The target was an ABM domain-containing protein from Alphaproteobacteria; ABM domains are small folds named for the antibiotic biosynthesis monooxygenases. Structures and outcomes alike were computed, not measured in any experiment.

Target sequence: MQPDDDRGPVLIEIEYRVEPARLAEFVSALRRFKSVRQRDGAIRWDVWEDVAEPGRVVETFVVESWVEHQRQHARVTRADQLDQETLHTFQLGGRPPVVRHLLRPS

The site was mostly one helical stretch of the target, from Arg78 to Phe90, flanked by loop residues Glu19, Arg22 and Gly94 to Pro96. It mixed charge (Arg78, Asp83, Glu85, Arg22) with greasy or small surfaces (Ala79, Leu82, Thr86, Phe90).

The binder was a 92-residue helical minibinder.

Starting sequence: SSAAQKAQNAKYHKILMGILIFMRDNLDKVEKSKEAKKGILKKLRPIVKAQGDKEADKMYKELEKEVAKGEHLEELFFSIVMNIVKIAQGVQ

Folding the sequences together gives this model.
């Protein structure tokens, strides 16, 4: 998100596609990363499974300000980076997870 | 992709994940131990070779030389390994 750094709150949705047999392992790794999101200003963090598409997992959270979120994210640790890369190894198709940034309508 | 290629990609994914988890769970040991770094490089080598990416190969070879010298690498080791992993993921 770039056009209005002061805009918020922002709902962040991250879609992952993982092997259904590895879902529990993936969710464990994702829950470990929750604390990194919360340190970066995330609230209302949750994880969801698609009832119709096994292996489709959505992580959601809200940040109140994009600028503050980016400022806090600059403090990412080595451990956080390794945790994030571990999450990405579960992603099928060799593509990054799909990220959406959503605002309330004005 | 063929069954043989699919099996090989799954093998490399498992190795990559194992490397990342090992480094995550053993940060101090990896930072301080030449042997731990060499073990990581040994596991990473077949993936780098299969990738065939010239930049990844160059990074691997330089990192291998620096680890062999026993010099204090601090954050450099982790940074280079993660860059190699990112390149390897883009092909798998």
């Amino acid at each position: 998100m770039q056009p209005d750094d002061d805009r918020g709150p922002v709902l962040i949705e991250i879609e992952y596609r993982v092997e259904p047999a590895r879902l529990a392992e993936f969710v464990s790794a994702l829950r470990r990363f929750k604390s990194v999101r919360q340190r970066d200003g995330a609230i209302r963090w949750d994880v969801w499974e698609d009832v119709a598409e096994p292996g489709r997992v959505v992580e959601t959270f809200v940040v109140e300000s994009w600028v503050e979120h980016q400022r806090q994210h600059a403090r990412v640790t080595r451990a956080d980076q390794l945790d994030q890369e571990t999450l990405h190894t579960f992603q099928l198709g060799g593509r990054p997870p799909v990220v959406r940034h959503l605002l309330r309508p004005s | 992709s063929s069954a043989a290629q699919k099996a090989q990609n799954a093998k490399y994914h498992k190795i990559l994940m194992g490397i990342l988890i090992f480094m995550r769970d053993n940060l101090d040991k990896v930072e301080k131990s030449k042997e731990a770094k060499k073990g990581i490089l040994k596991k990473l080598r077949p993936i780098v070779k299969a990738q065939g990416d010239k930049e990844a190969d160059k990074m691997y070879k330089e990192l291998e030389k620096e680890v062999a010298k026993g010099e204090h690498l601090e954050e450099l080791f982790f940074s280079i390994v993660m860059n190699i992993v990112k390149i390897a993921q883009g092909v798998q």

Two binder helices met the site. On helix 1, His13 hydrogen-bonded to target Arg22 and the Thr89 backbone, Met17 lay against Thr86 and Phe90, Leu20 touched Glu85, and Arg24 formed a salt bridge with Asp83. On helix 4, Phe78 and Met82 covered Leu82, while the backbone of Glu75 hydrogen-bonded to Arg78. This was the first incumbent.

The first design carried two edits, Leu27Phe and Lys86Phe. It was predicted to bind more weakly than the incumbent, which stayed. Leu27, in the loop after helix 1, had rested on target Ala79; Lys86, on helix 4, had lain along Glu85. Neither phenylalanine could be placed reliably in the model. Losing a positive charge beside Glu85 may have hurt, but the two edits cannot be separated.

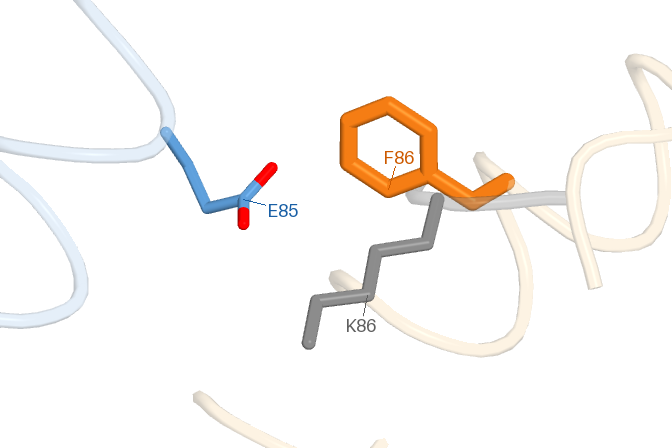
Lys86Phe beside target Glu85, with the old side chain gray, the new one orange and target residues blue; the variant is laid onto the earlier design's pose. In every panel, a dashed line is a polar contact in that particular model; the text counts only contacts that most of the models share.

Next came Ile21Met with Arg24Glu, both on helix 1. Predicted binding was reduced, and the incumbent was kept. Ile21 had touched target Thr86, and Arg24 had contacted Ala79 and paired with Asp83. The new contacts could not be read with confidence. A likely contributor was charge: glutamate at 24 would put a negative group near the negative Asp83.

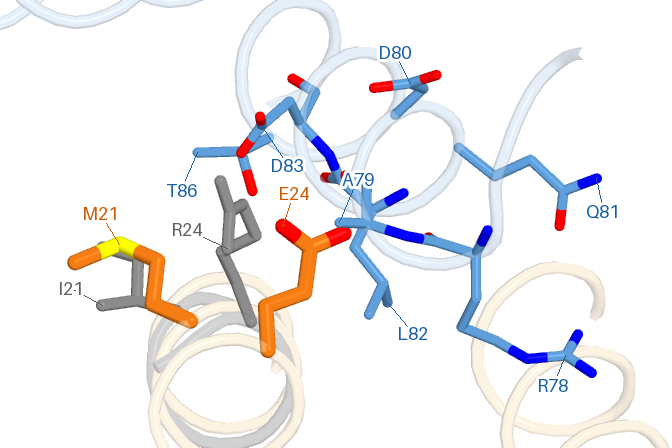
Arg24Glu and Ile21Met near target Ala79, Asp83 and Thr86, with the variant laid onto the earlier design's pose.

The following design had a single edit, Met17Leu, in the middle of helix 1. It was expected to be a stronger binder and became the incumbent. Leu17 kept the contacts Met17 had made with target Thr86 and Phe90. Elsewhere, binder Leu16 gained contact with Thr89, while Met82 lost Gln81. The stiffer leucine may simply have suited this greasy patch better.

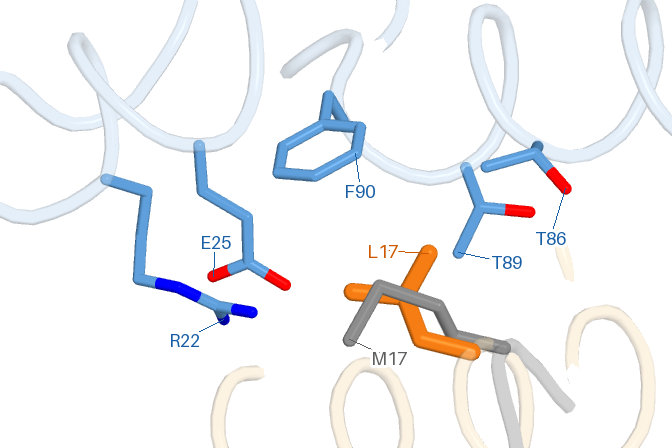
Met17Leu, with target Thr86, Thr89 and Phe90 among the residues drawn.

Two helix 1 edits were then combined: Leu17Arg and Leu20Tyr. Predicted binding fell sharply, so the incumbent remained. Leu17 had been lying on target Thr86 and Phe90, and Leu20 against Glu85; the replacements had no dependable modelled contacts. Arginine's charge probably fitted poorly beside Phe90, though the bulkier Tyr20 may share the blame.

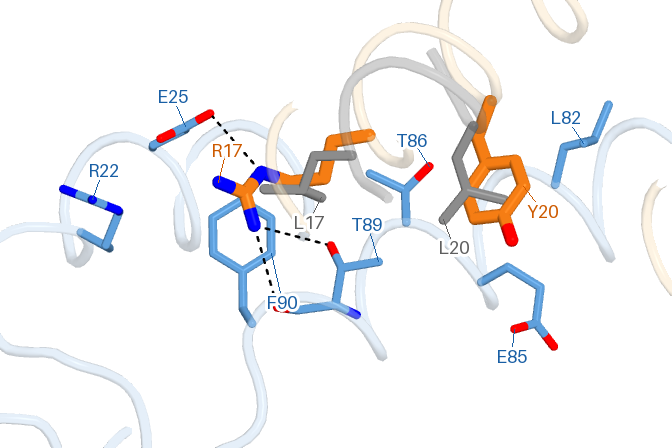
Leu17Arg and Leu20Tyr, with target Glu85, Thr86 and Phe90 among the residues drawn.

A triple edit followed: Met23Leu and Arg24Ile on helix 1, and Glu31Ile in the loop beyond it. This design was predicted to be a much weaker binder and was not carried forward. In the incumbent, Met23 covered target Leu82, Arg24 paired with Asp83, and Glu31 paired with Arg78. Two of the edits removed a charge that had an opposite partner on the target, a plausible cause, though no single edit can be blamed.

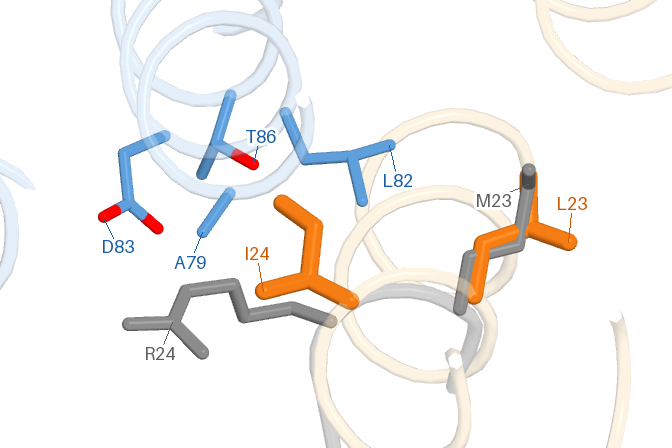
Arg24Ile and Met23Leu near target Ala79, Leu82 and Asp83, with the variant laid onto the earlier design's pose.

Then His13Trp, Leu17Met and Gly90Lys were made together. The design was expected to bind far more weakly, and the incumbent held. His13 had only grazed target Thr89, and Gly90, near the binder's C-terminal end, had only grazed Gly94. Leu17Met alone would have restored the starting design, a plain rather than a large step down. Much of the loss therefore probably came from the bulky Trp13, the long, charged Lys90, or both.

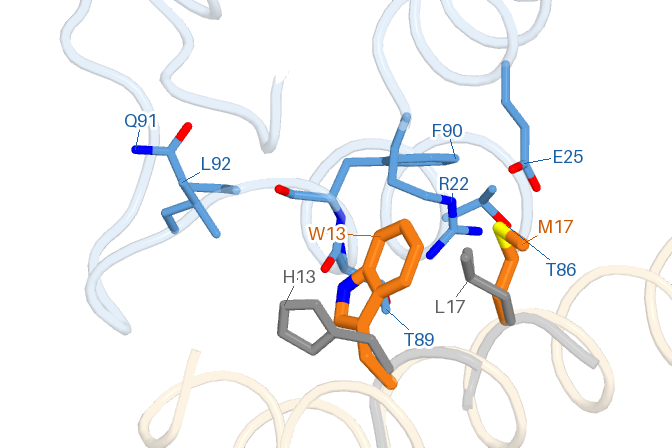
His13Trp and Leu17Met, with target Arg22, Thr86, Thr89 and Phe90 among the residues drawn; the variant is laid onto the earlier design's pose.

Arg24Ala tested position 24 of helix 1 by itself. It was predicted to weaken binding, and the incumbent stayed. Arg24 had reached across target Ala79 and Leu82 to a salt bridge with Asp83. Alanine is too short and uncharged to replace that pairing, which is the likeliest reason for the loss.

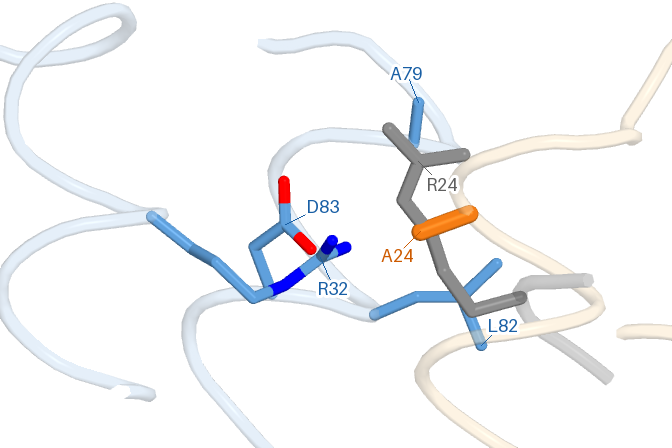
Arg24Ala, with target Ala79, Leu82 and Asp83 among the residues drawn.

Another lone edit, Leu20Met, fell on helix 1. Predicted binding was greatly reduced, and the edit was dropped. Leu20 had been resting on target Glu85, and the model did not settle where Met20 would go. Both side chains are greasy and similar in size, so the contacts do not explain so large a loss.

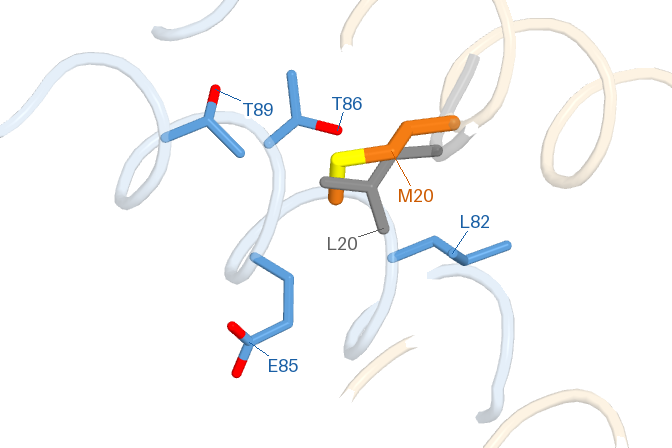
Leu20Met near target Leu82, Glu85, Thr86 and Thr89.

Arg24His returned to position 24. The result was again a weaker predicted binder, and the incumbent was unchanged. Arginine's contacts with target Ala79 and Leu82 and its salt bridge to Asp83 were at stake. Histidine is shorter and often uncharged, so it probably could not stand in for arginine here.

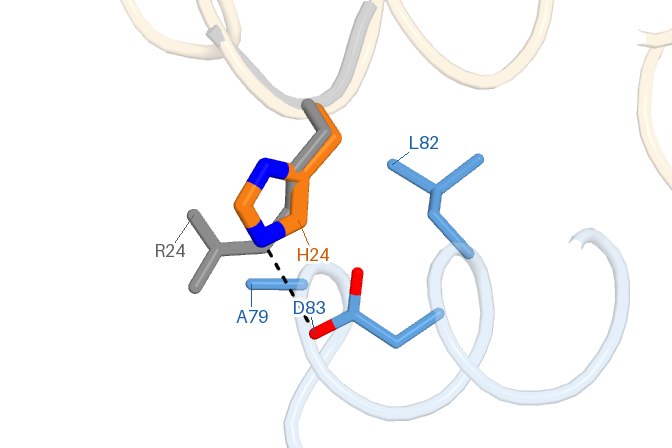
Arg24His near target Ala79, Leu82 and Asp83.

The next design joined Ala10Glu on helix 1, Lys37Gln on helix 2 and Leu76Ala on helix 4. Predicted binding improved, and all three edits entered the incumbent. None of the original residues had a steady contact with the target. Afterwards only Glu10 came near it, lightly touching Arg22, where opposite charges could help. Glu75 meanwhile lost a salt bridge with Arg78. The contacts do not show which edit brought the gain.

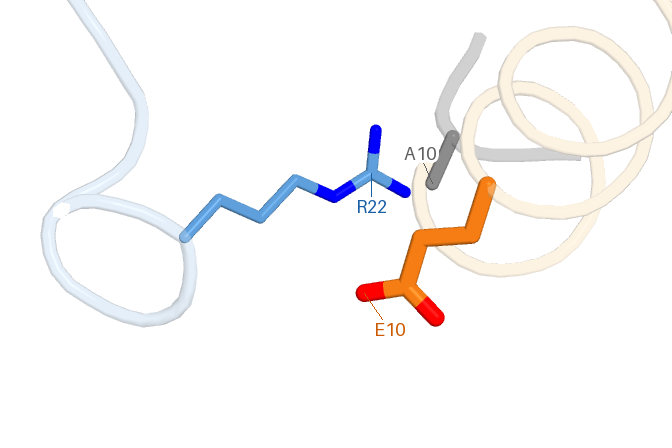
Ala10Glu near target Arg22.

His13Asp on helix 1 was paired with Val85Asn on helix 4. The design was expected to be a far weaker binder, leaving the incumbent in place. His13 had hydrogen-bonded to target Arg22 and the Thr89 backbone while lying against Phe90; Val85 had made slight contact with Glu85. Aspartate's charge might seem suited to Arg22, but it is smaller than histidine and may have given up the wider contact. The share due to Asn85 is unknown.

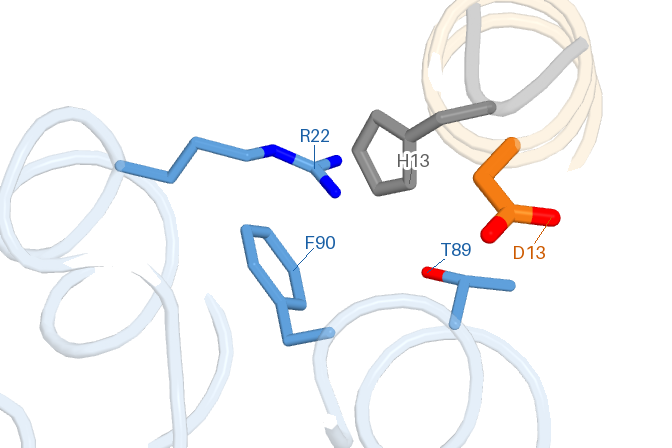
His13Asp near target Arg22, Thr89 and Phe90.

Met82Leu was a single edit on helix 4. Predicted binding was essentially unchanged, and the incumbent kept its methionine. Met82 had touched target Gln81, Leu82 and Glu85; Leu82 of the binder kept Gln81 and Glu85 but lost the target's own Leu82. Glu75 regained its salt bridge with Arg78, which may have offset that loss.

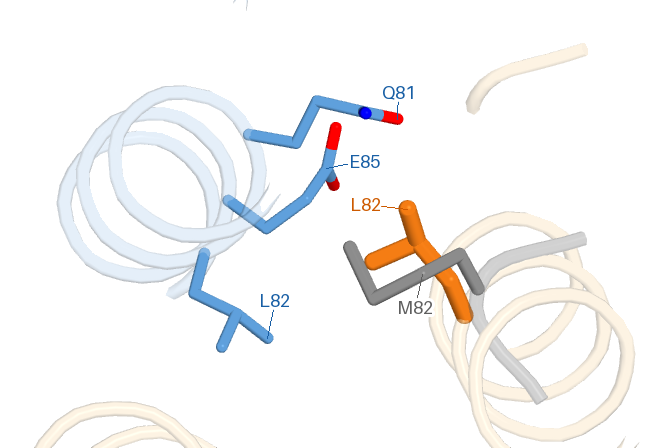
Met82Leu near target Gln81, Leu82 and Glu85.

At the binder's last residue, in a loop, the edit was Gln92Asp. It made no real difference to predicted binding and was not adopted. Gln92 had brushed target His88 and Thr89, whereas Asp92 had no steady contact. So slight a touch was probably worth little.

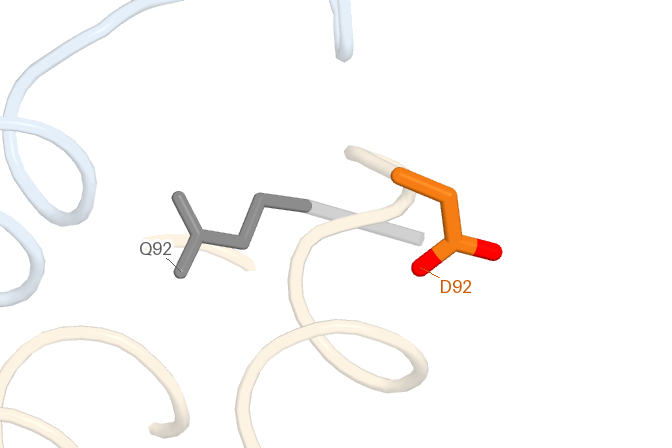
Gln92Asp, with the old binder laid onto the new pose and no target residue close enough to be drawn.

Three greasy positions changed at once: Leu20Val on helix 1, with Phe78Met and Met82Asn on helix 4. The design was predicted to bind much more weakly, and the incumbent survived. Leu20 had covered target Glu85 and Thr86, Phe78 had spanned Arg78, Gln81 and Leu82, and Met82 had touched Gln81, Leu82 and Glu85. Together the edits reduced bulk, removed an aromatic ring and added a polar group, so the greasy contact probably shrank; their separate effects are unknown.

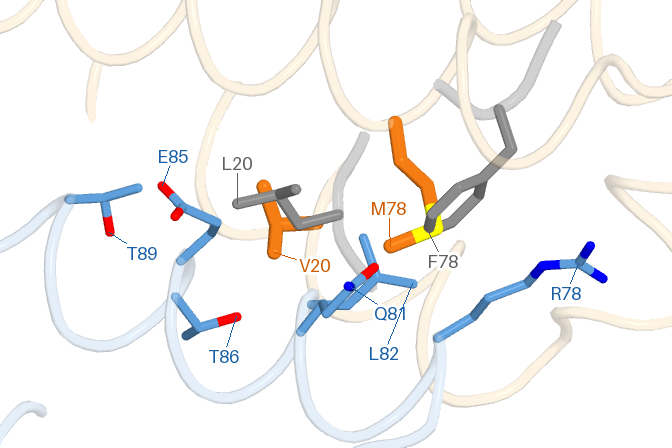
Phe78Met and Leu20Val, with target Arg78, Leu82, Glu85 and Thr86 among the residues drawn.

Gln89Asn, near the end of helix 4, shortened a side chain while keeping its amide. It was predicted to strengthen binding and became part of the incumbent. Gln89 had hydrogen-bonded to the backbone of target Glu85 and touched His88. Asn89 kept both contacts, added a hydrogen bond to the Glu85 side chain and reached Thr89. Elsewhere, Glu10 formed a salt bridge with Arg22, and Val85 settled against Glu85. The shorter amide probably fitted this polar corner better.

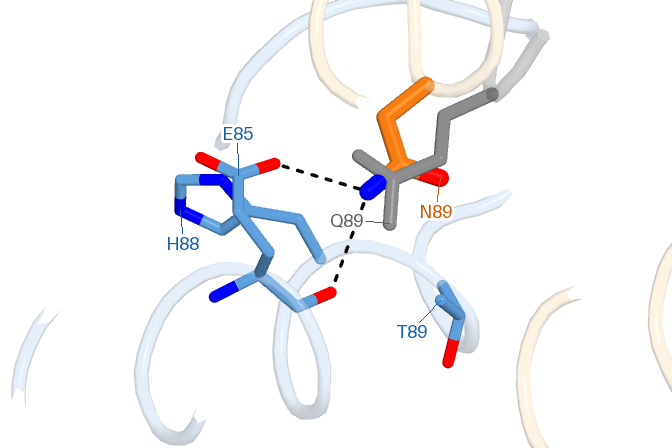
Gln89Asn near target Glu85, His88 and Thr89.

A further design combined His13Gln and Ile21Ala, both on helix 1. Predicted binding improved again, and both edits were carried forward. His13 had hydrogen-bonded to the Thr89 backbone and lain against Thr89 and Phe90. Gln13 bonded to target Arg22 and to the backbones of Thr89 and Phe90, still touching Thr89. Position 21 had no steady contact before or after. Gln13's added polar contacts are a plausible source of the gain, though Ala21 was never tested alone. There was a cost: Glu10 lost its salt bridge with Arg22 and sat near the like-charged Glu19.

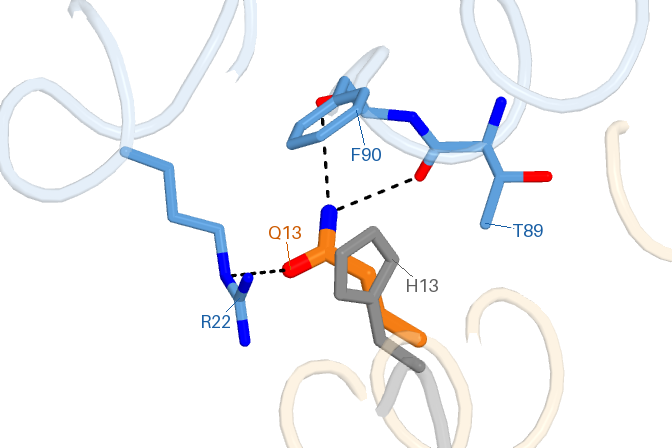
His13Gln near target Arg22, Thr89 and Phe90.

That last incumbent was the best design overall, predicted to be a far stronger binder than the starting one. It carried Ala10Glu, His13Gln, Met17Leu, Ile21Ala, Lys37Gln, Leu76Ala and Gln89Asn.

Final sequence: SSAAQKAQNEKYQKILLGILAFMRDNLDKVEKSKEAQKGILKKLRPIVKAQGDKEADKMYKELEKEVAKGEHLEEAFFSIVMNIVKIANGVQ

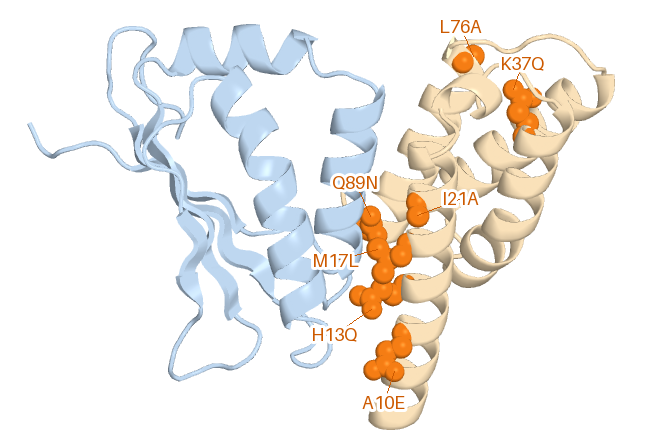
The whole final complex, with the target pale blue, the binder pale orange and the side chains that differ from the start shown as orange spheres.

For this target, the predictions favored a greasy core framed by matched charges and polar ends. On helix 1, leucine was preferred to methionine at both 17 and 20, facing target Thr86, Phe90 and Glu85. Position 20 was strict: methionine alone cost a great deal, and designs with tyrosine or valine there also fell far, though alongside other edits. Position 24 called for arginine to meet Asp83; alanine and histidine each lost on their own, and glutamate and isoleucine lost in company.

Phe78 and Met82 on helix 4 covered target Leu82. Leucine was tolerated at 82, while the design carrying Met78 and Asn82 did poorly. Polar amides suited the edges: asparagine at 89, and probably glutamine at 13, where tryptophan and aspartate appeared only in losing combinations. Glu31, opposite Arg78, and Lys86, opposite Glu85, looked worth keeping, though neither was tested alone. The main things to avoid were losing the positive charge at 24, disturbing Leu20, and placing charge at 17, the last judged only from a double edit. Position 92 appeared to matter little.